# Substitutions in a minibinder against NADH-quinone oxidoreductase subunit C

The binder covered an exposed strand edge, the adjoining sheet face and a neighboring helix of NADH-quinone oxidoreductase subunit C from Mycolicibacterium vinylchloridicum. Its first strand paired with that edge, while its second helix lay across the sheet. All structures and all changes in binding described here were computed, not measured.

Target sequence: MFGISGSGDTSGYGRLVREVALPGSTPRPYGGYFDELVDRLAEVLGADAFGAAVERIVVFRGQLTLEIRRQHLVSVAQVLRDDEQLRFELCCGVSGVHYPDDAGRELHAFYPLMSITHNRRVQLEVACRD

Starting binder, 86 residues: QFTRMTFRFVSQDGDPRVVLNFEFDRGRIYLIIRDPDGNERIRPVTARELREILRRLLRQLPGASDRTIEEFIELVFEAIRLFADF

Co-folded model of the target and the binder:
């Protein structure tokens, strides 16, 4: 059994990606506001910094998750929080998921973020390294 | 500078393992404990105590190294610094 059961065991700000353990990147288009969100983040960071920071982008069950490399978490989060078109100023919590099959990176932290200003959500994911 | 955050930990197989709720107010941390009757109790904790609580809980995970656990705890505190005005 992988991930979170069909019960709502994720935080109230979004579902963790549990039944799709370690999914690959979702191809464009992401749908809804997700394409605009990712485009704006890349625009503000710049292409090189965006590519260095974002390891994968996953869309699953209407939720956008950005896997961010640990060393870039603060800079990405600051852009998401502070940029006028983004304004992801609320972090609803920190969730951890244990992926035993992701050797050396078994613990992932998830940060469900919300923009009250724009009524949008995005989840950040960071793998802890062994 | 009041903020409420939930630390929630689930296994990859979907089994919830840990749910902790915290409130942050003017540089202070409060652990929110829910008893079986659903009543919430608030217990002040220091940052050091919170780290130790998280460390103890995370060491119960199979295969998680001490280094990985410490990194996860730092990620929790990064979120606190970024979003809780702590």
């Amino acid at each position: 059994m992988f991930g979170i059961s069909g019960s709502g065991d994720t935080s109230g700000y979004g579902r963790l990606v549990r039944e799709v353990a370690l999914p690959g990147s979702t191809p464009r288009p992401y749908g809804g506001y997700f394409d605009e969100l990712v485009d704006r983040l890349a625009e503000v960071l710049g292409a090189d910094a965006f590519g260095a920071a974002v390891e994968r982008i996953v869309v699953f069950r209407g939720q956008l998750t950005l896997e961010i490399r640990r060393q870039h978490l603060v800079s990405v989060a600051q852009v998401l929080r502070d940029d006028e078109q983004l304004r992801f100023e609320l972090c609803c919590g920190v969730s951890g998921v244990h992926y035993p099959d992701d050797a050396g990176r078994e613990l992932h932290a998830f940060y469900p973020l919300m923009s009250i200003t724009h009524n949008r959500r995005v989840q950040l994911e960071v793998a802890c390294r062994d | 500078q009041f903020t409420r955050m939930t630390f929630r930990f689930v296994s990859q197989d979907g089994d919830p393992r840990v749910v902790l709720n915290f409130e942050f107010d003017r540089g202070r941390i409060y652990l929110i404990i829910r008893d079986p009757d659903g009543n919430e109790r608030i217990r002040p904790v220091t940052a050091r105590e919170l780290r130790e609580i998280l460390r103890r809980l995370l060491r119960q995970l199979p295969g998680a190294s001490d280094r990985t656990i410490e990194e996860f705890i730092e990620l929790v505190f990064e979120a606190i610094r970024l979003f809780a005005d702590f």

Each candidate was made from the running best, initially the starting binder, and compared with it. Substitutions always refer to the binder.

## 1. R67S

Arg67, in the second helix, rested against target Asp130. In this binder, R67S did not appreciably alter predicted binding and was set aside. Ser67 and binder Thr68 both hydrogen-bonded to Asp130, perhaps compensating for the lost arginine.

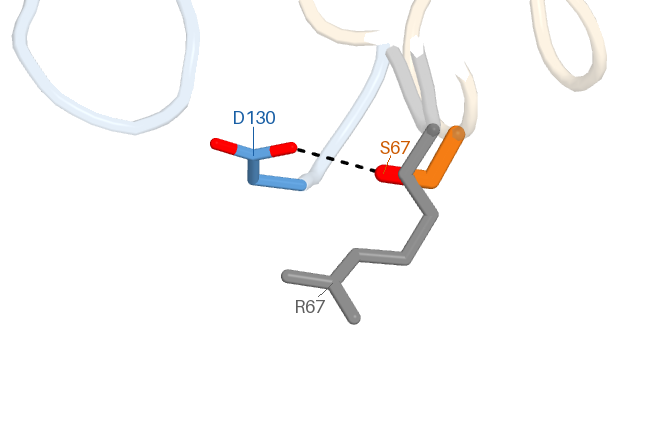
R67S beside target Asp130, with the old side chain gray, the new one orange and target residues blue. Here and below, any dashes link polar atoms that lie close in one sampled model; the description keeps to bonds found in a majority of the models.

## 2. G14K + I80V

Neither loop residue Gly14 nor helical Ile80 had a lasting target contact. Introduced into the running best, G14K + I80V produced no net change in predicted binding and was left behind. Both replacements stayed off the target. Elsewhere, new contacts with target His98 may have offset losses that included binder Glu78's salt bridge to target Arg70.

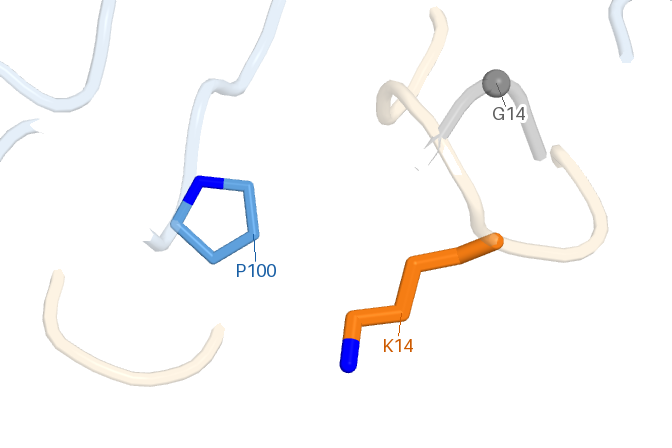
G14K near target Pro100, with the old binder overlaid on the new pose.

## 3. V10Y

Val10, in the first strand, formed a backbone hydrogen bond with target Gly96. The V10Y variant was predicted to bind about as strongly as the running best and was not kept. Tyr10 added a backbone bond to target His98 and leaned on Val97, without evident benefit.

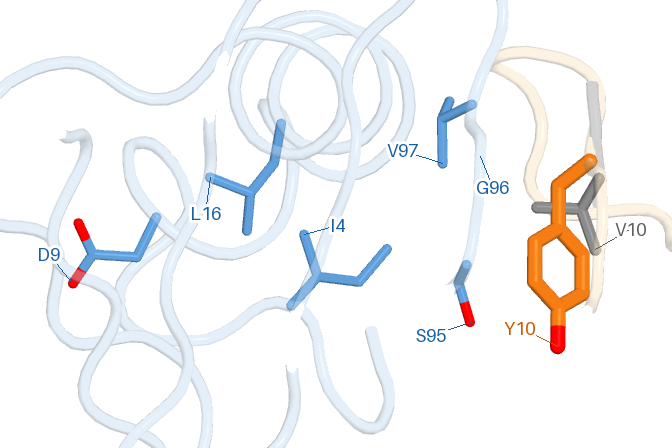
V10Y with target Ser95, Gly96, Val97 and nearby residues.

## 4. G14F + S65K

Gly14 lay clear of the target, while loop residue Ser65 hydrogen-bonded to target Asp130. Together, the substitutions left predicted binding essentially as it was, and the running best stood. Phe14 found no partner and Lys65 only grazed Asp130, suggesting that the serine's bond was dispensable.

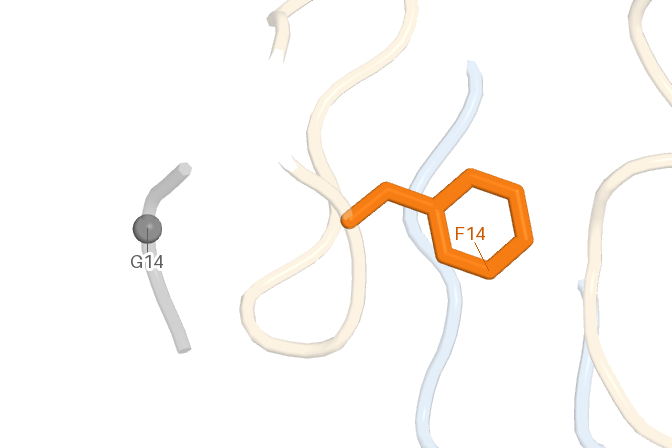
G14F, with the old binder overlaid on the new pose and no target residue near enough to draw.

## 5. L75I

Helical Leu75 touched target Arg70, Ala109 and Val126, with a backbone hydrogen bond to Tyr111. In this binder, L75I reduced predicted binding and was rejected. Ile75 lost target Ala109 while picking up Leu73 and further contact with Tyr111. Isoleucine branches closer to the backbone, which may suit both this niche and the helix less well.

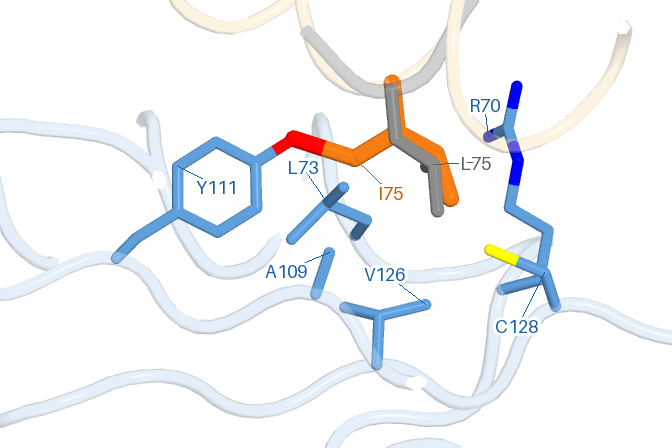
L75I among target Arg70, Leu73, Ala109, Tyr111, Val126 and Cys128.

## 6. L61A + F83W

Loop residue Leu61 brushed target His98 and Leu107, while helical Phe83 nestled against target Arg81, Glu89, Cys91 and Leu113. Introduced together, the substitutions produced a predicted gain in binding, giving a new running best. Ala61 had no lasting contact. Trp83 kept the phenylalanine's partners, added target Ala77 and Leu90, and hydrogen-bonded to the Phe88 backbone. Its larger ring and NH donor plausibly suited this pocket, although neither substitution was tested alone.

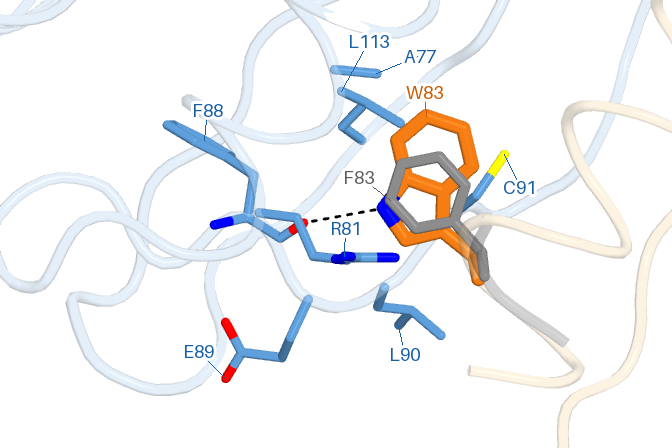
F83W among target Ala77, Arg81, Phe88, Glu89, Leu90, Cys91 and Leu113.

## 7. A79L + F86E

Helical Ala79 touched target Tyr111, and terminal Phe86 lay against target Arg81. The A79L + F86E variant was predicted to bind more weakly than the running best and was dropped. Leu79 reached target Leu73 and Ala77 as well, but Glu86 lost contact. The binder moved, and its Thr6 lost a backbone bond to target Cys92. Crowding at position 79 or removal of the terminal ring could have been responsible.

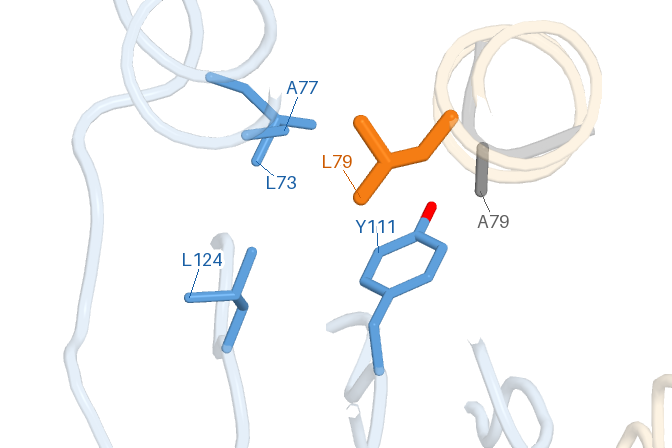
A79L near target Leu73, Ala77, Tyr111 and Leu124, with the old binder overlaid on the new pose.

## 8. F7D + E78N

Strand residue Phe7 skimmed target Val94, and helical Glu78 formed a salt bridge with target Arg70. The pair greatly weakened predicted binding and was discarded. Asp7 made no lasting contact, and Asn78 touched target Val74 instead. The binder shifted, breaking Thr6's backbone bonds to target Cys92 and Val94. Because candidate 2 tolerated losing the salt bridge, placing a charge in the pairing strand seemed the likelier culprit.

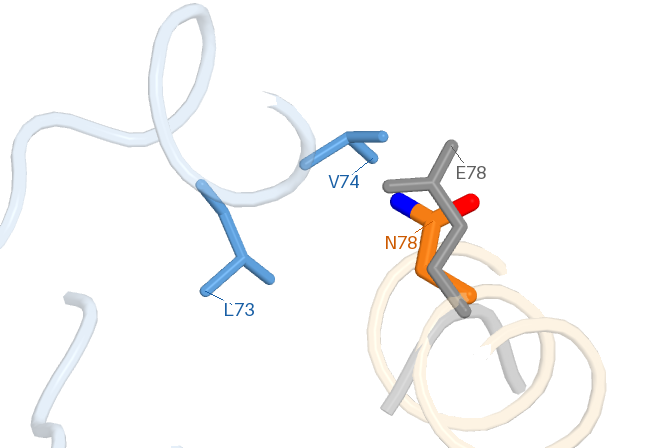
E78N near target Leu73 and Val74, with the old binder overlaid on the new pose.

## 9. V10F

By now, Val10 made backbone bonds with both target Gly96 and His98. In this binder, V10F boosted predicted binding and was carried forward. Phe10 preserved both bonds and covered target Val97, a plausible hydrophobic gain. Tyrosine had reached Val97 too without helping; its hydroxyl or the earlier binder background might explain the difference.

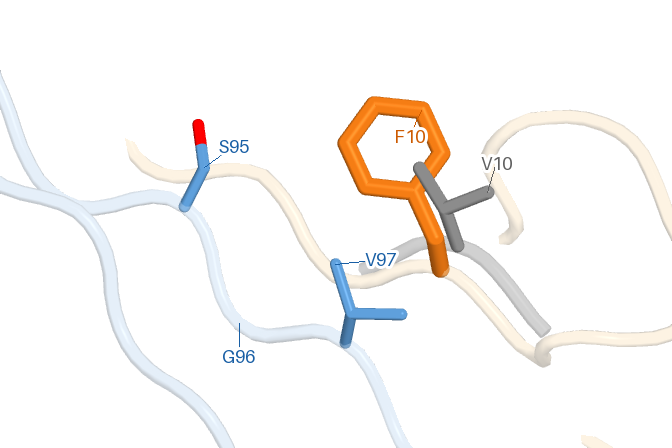
V10F beside target Ser95, Gly96 and Val97.

## 10. A64V

Loop residue Ala64 made only glancing contact with target His98. Introduced into the running best, A64V produced a predicted gain in binding and was retained. Val64 still only grazed His98, while binder Arg67 gained a salt bridge to target Asp130. The benefit may have been indirect, through the loop's positioning.

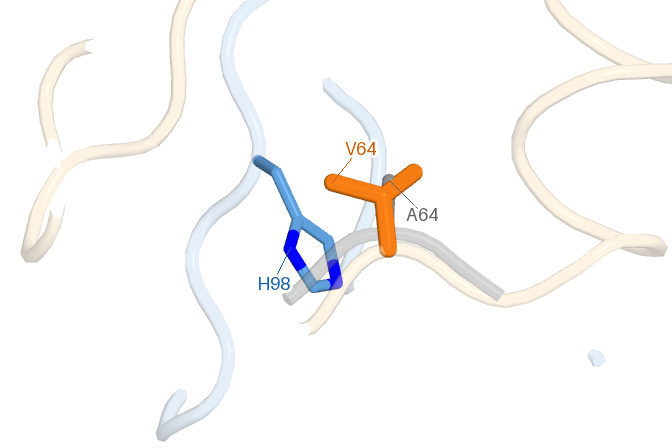
A64V beside target His98.

## 11. Q12E

Loop residue Gln12 made a backbone bond with target His98 and touched Tyr99. The Q12E variant was expected to bind more weakly than the running best and was not adopted. Glu12 kept both contacts but brought a negative charge near target Asp101, suggesting repulsion. Binder Arg67 also lost its salt bridge.

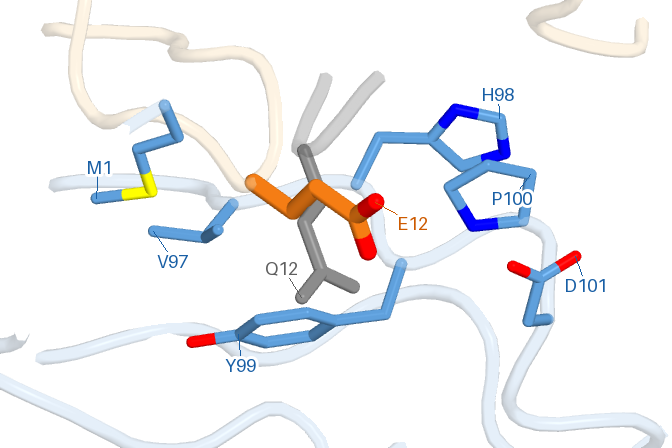
Q12E near target His98, Tyr99, Pro100 and Asp101, with the old binder overlaid on the new pose.

## 12. F2N + D15T

Loop residues Phe2 and Asp15 had no persistent target contacts. The two substitutions strengthened predicted binding, and this candidate became the running best. Neither replacement engaged the target, and although binder Met5 gained contact with target Cys92, the contacts did not clearly explain the improvement.

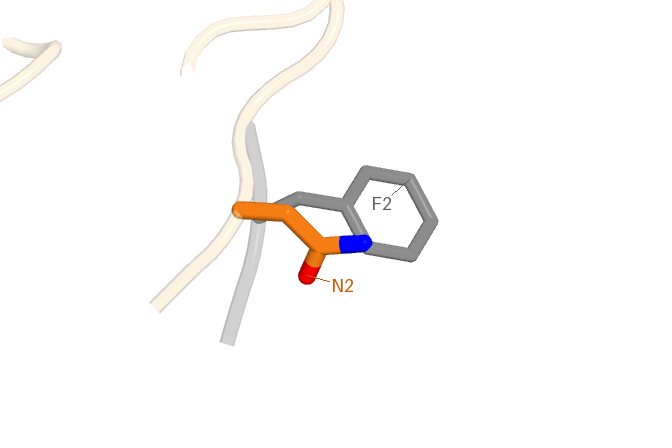
F2N, with the old binder overlaid on the new pose and no target residue near enough to draw.

## 13. T68Q

Helical Thr68 sat against target Leu107. In this binder, T68Q reduced predicted binding and was rejected. Gln68 left Leu107, hydrogen-bonding to target Glu106 and the Cys128 backbone. The binder shifted, and its Phe10 lost the backbone bond to target His98. The longer side chain may have gained polar partners at the expense of fit elsewhere.

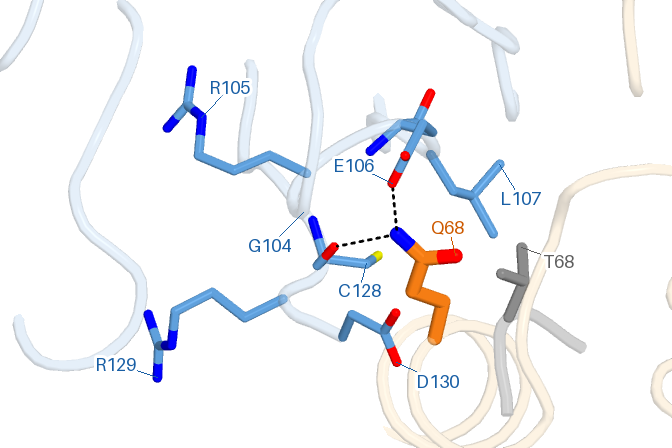
T68Q among target Glu106, Leu107, Cys128, Arg129 and Asp130.

## 14. Q12E + T68Q

Gln12 engaged target His98, Tyr99 and Pro100, while Thr68 touched target Leu107. Introduced together, the substitutions produced a predicted loss in binding, so the running best remained. Glu12 disengaged from the target. Gln68 formed its two hydrogen bonds again, this time keeping Leu107, so losing that contact could not be the whole explanation. Each substitution had also been unfavorable alone.

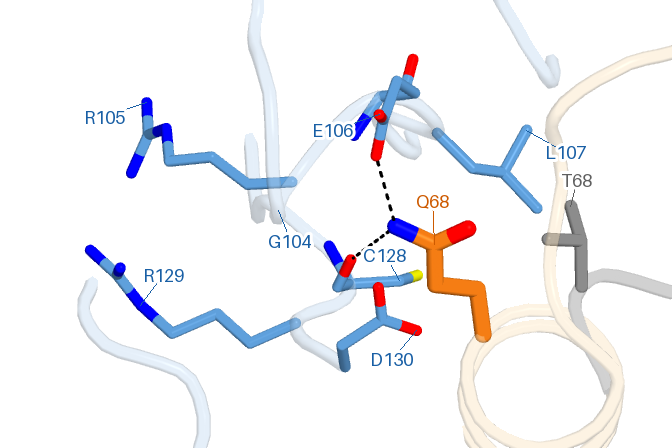
T68Q, in the double variant, beside target Glu106, Leu107, Cys128 and Asp130.

## 15. S11Y + T68Q

Loop residue Ser11 brushed target Val97 and His98, and Thr68 rested on target Leu107. The S11Y + T68Q variant was predicted to bind more weakly than the running best and was set aside. Tyr11 made only faint contacts, while Gln68 again traded Leu107 for Glu106 and nearby target residues. As in every Gln68 candidate, binder Met5 lost target Cys92, suggesting a disturbance along the strand.

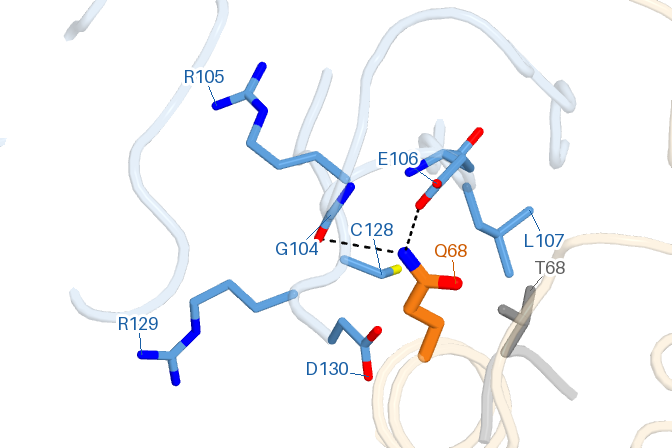
T68Q with target Glu106, Leu107, Cys128 and neighboring residues.

## 16. F7L + Q12E

Phe7 now lay against target Val94, and Gln12 engaged target His98, Tyr99 and Pro100. The pair greatly weakened predicted binding and was discarded. Leu7 hardly reached Val94, Glu12 kept only Pro100, and the binder shifted, losing contacts from Met5 and Arg8. The loss exceeded that from Q12E alone on an earlier binder, hinting that Phe7's ring helped seat the strand.

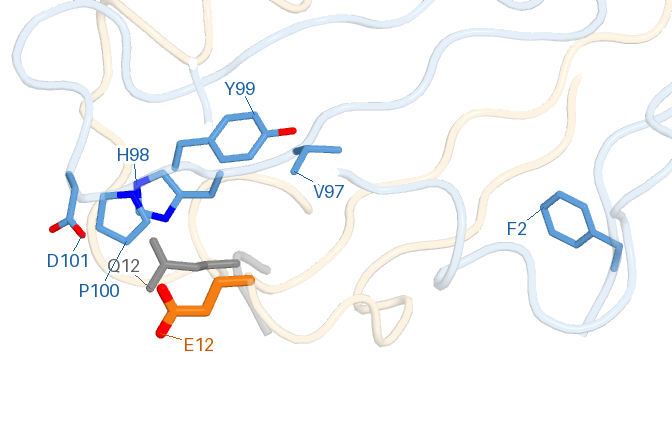
Q12E near target Val97, His98, Tyr99, Pro100 and Asp101, with the old binder overlaid on the new pose.

## What the target wants from a binder

The best design was candidate 12, carrying F2N + V10F + D15T + L61A + A64V + F83W. Its interface was modelled confidently, and its predicted binding was far stronger than the starting binder's.

Final binder: QNTRMTFRFFSQDGTPRVVLNFEFDRGRIYLIIRDPDGNERIRPVTARELREILRRLLRQAPGVSDRTIEEFIELVFEAIRLWADF

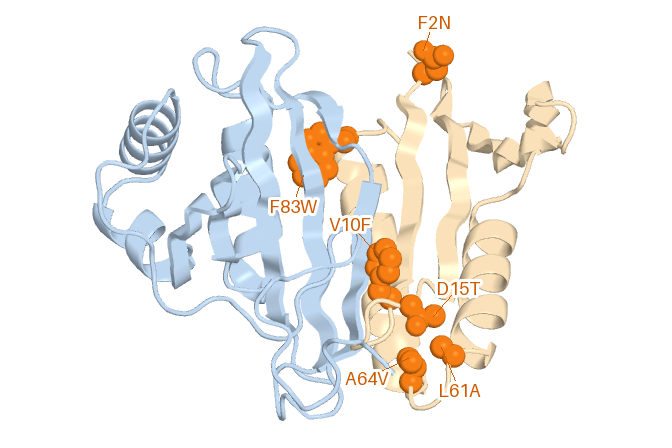
The final complex, with the target pale blue, the binder pale orange and side chains that differ from the start as orange spheres.

The predictions favored continuous backbone pairing of binder positions 6, 8, 10 and 12 with target Cys92, Val94, Gly96 and His98. Along this edge, they favored phenylalanine at 10 over target Val97 and neutral glutamine at 12. Phe7 also appeared worth keeping, though it was only replaced in pairs.

On the binder's second helix, the favored pattern was compact Thr68 against target Leu107, Leu75 beside target Arg70, and, with less certainty, small Ala79 against target Tyr111 and large Trp83 in the pocket by target Arg81 and Leu113. Binder Phe9, Phe72 and Glu71 also carried the interface but were never varied. Valine was preferred to alanine at loop position 64.

The predictions argued against a negative charge near target Asp101, isoleucine at binder position 75 and glutamine at 68. Extra side-chain contacts were generally a poor trade when the strand lost its fit.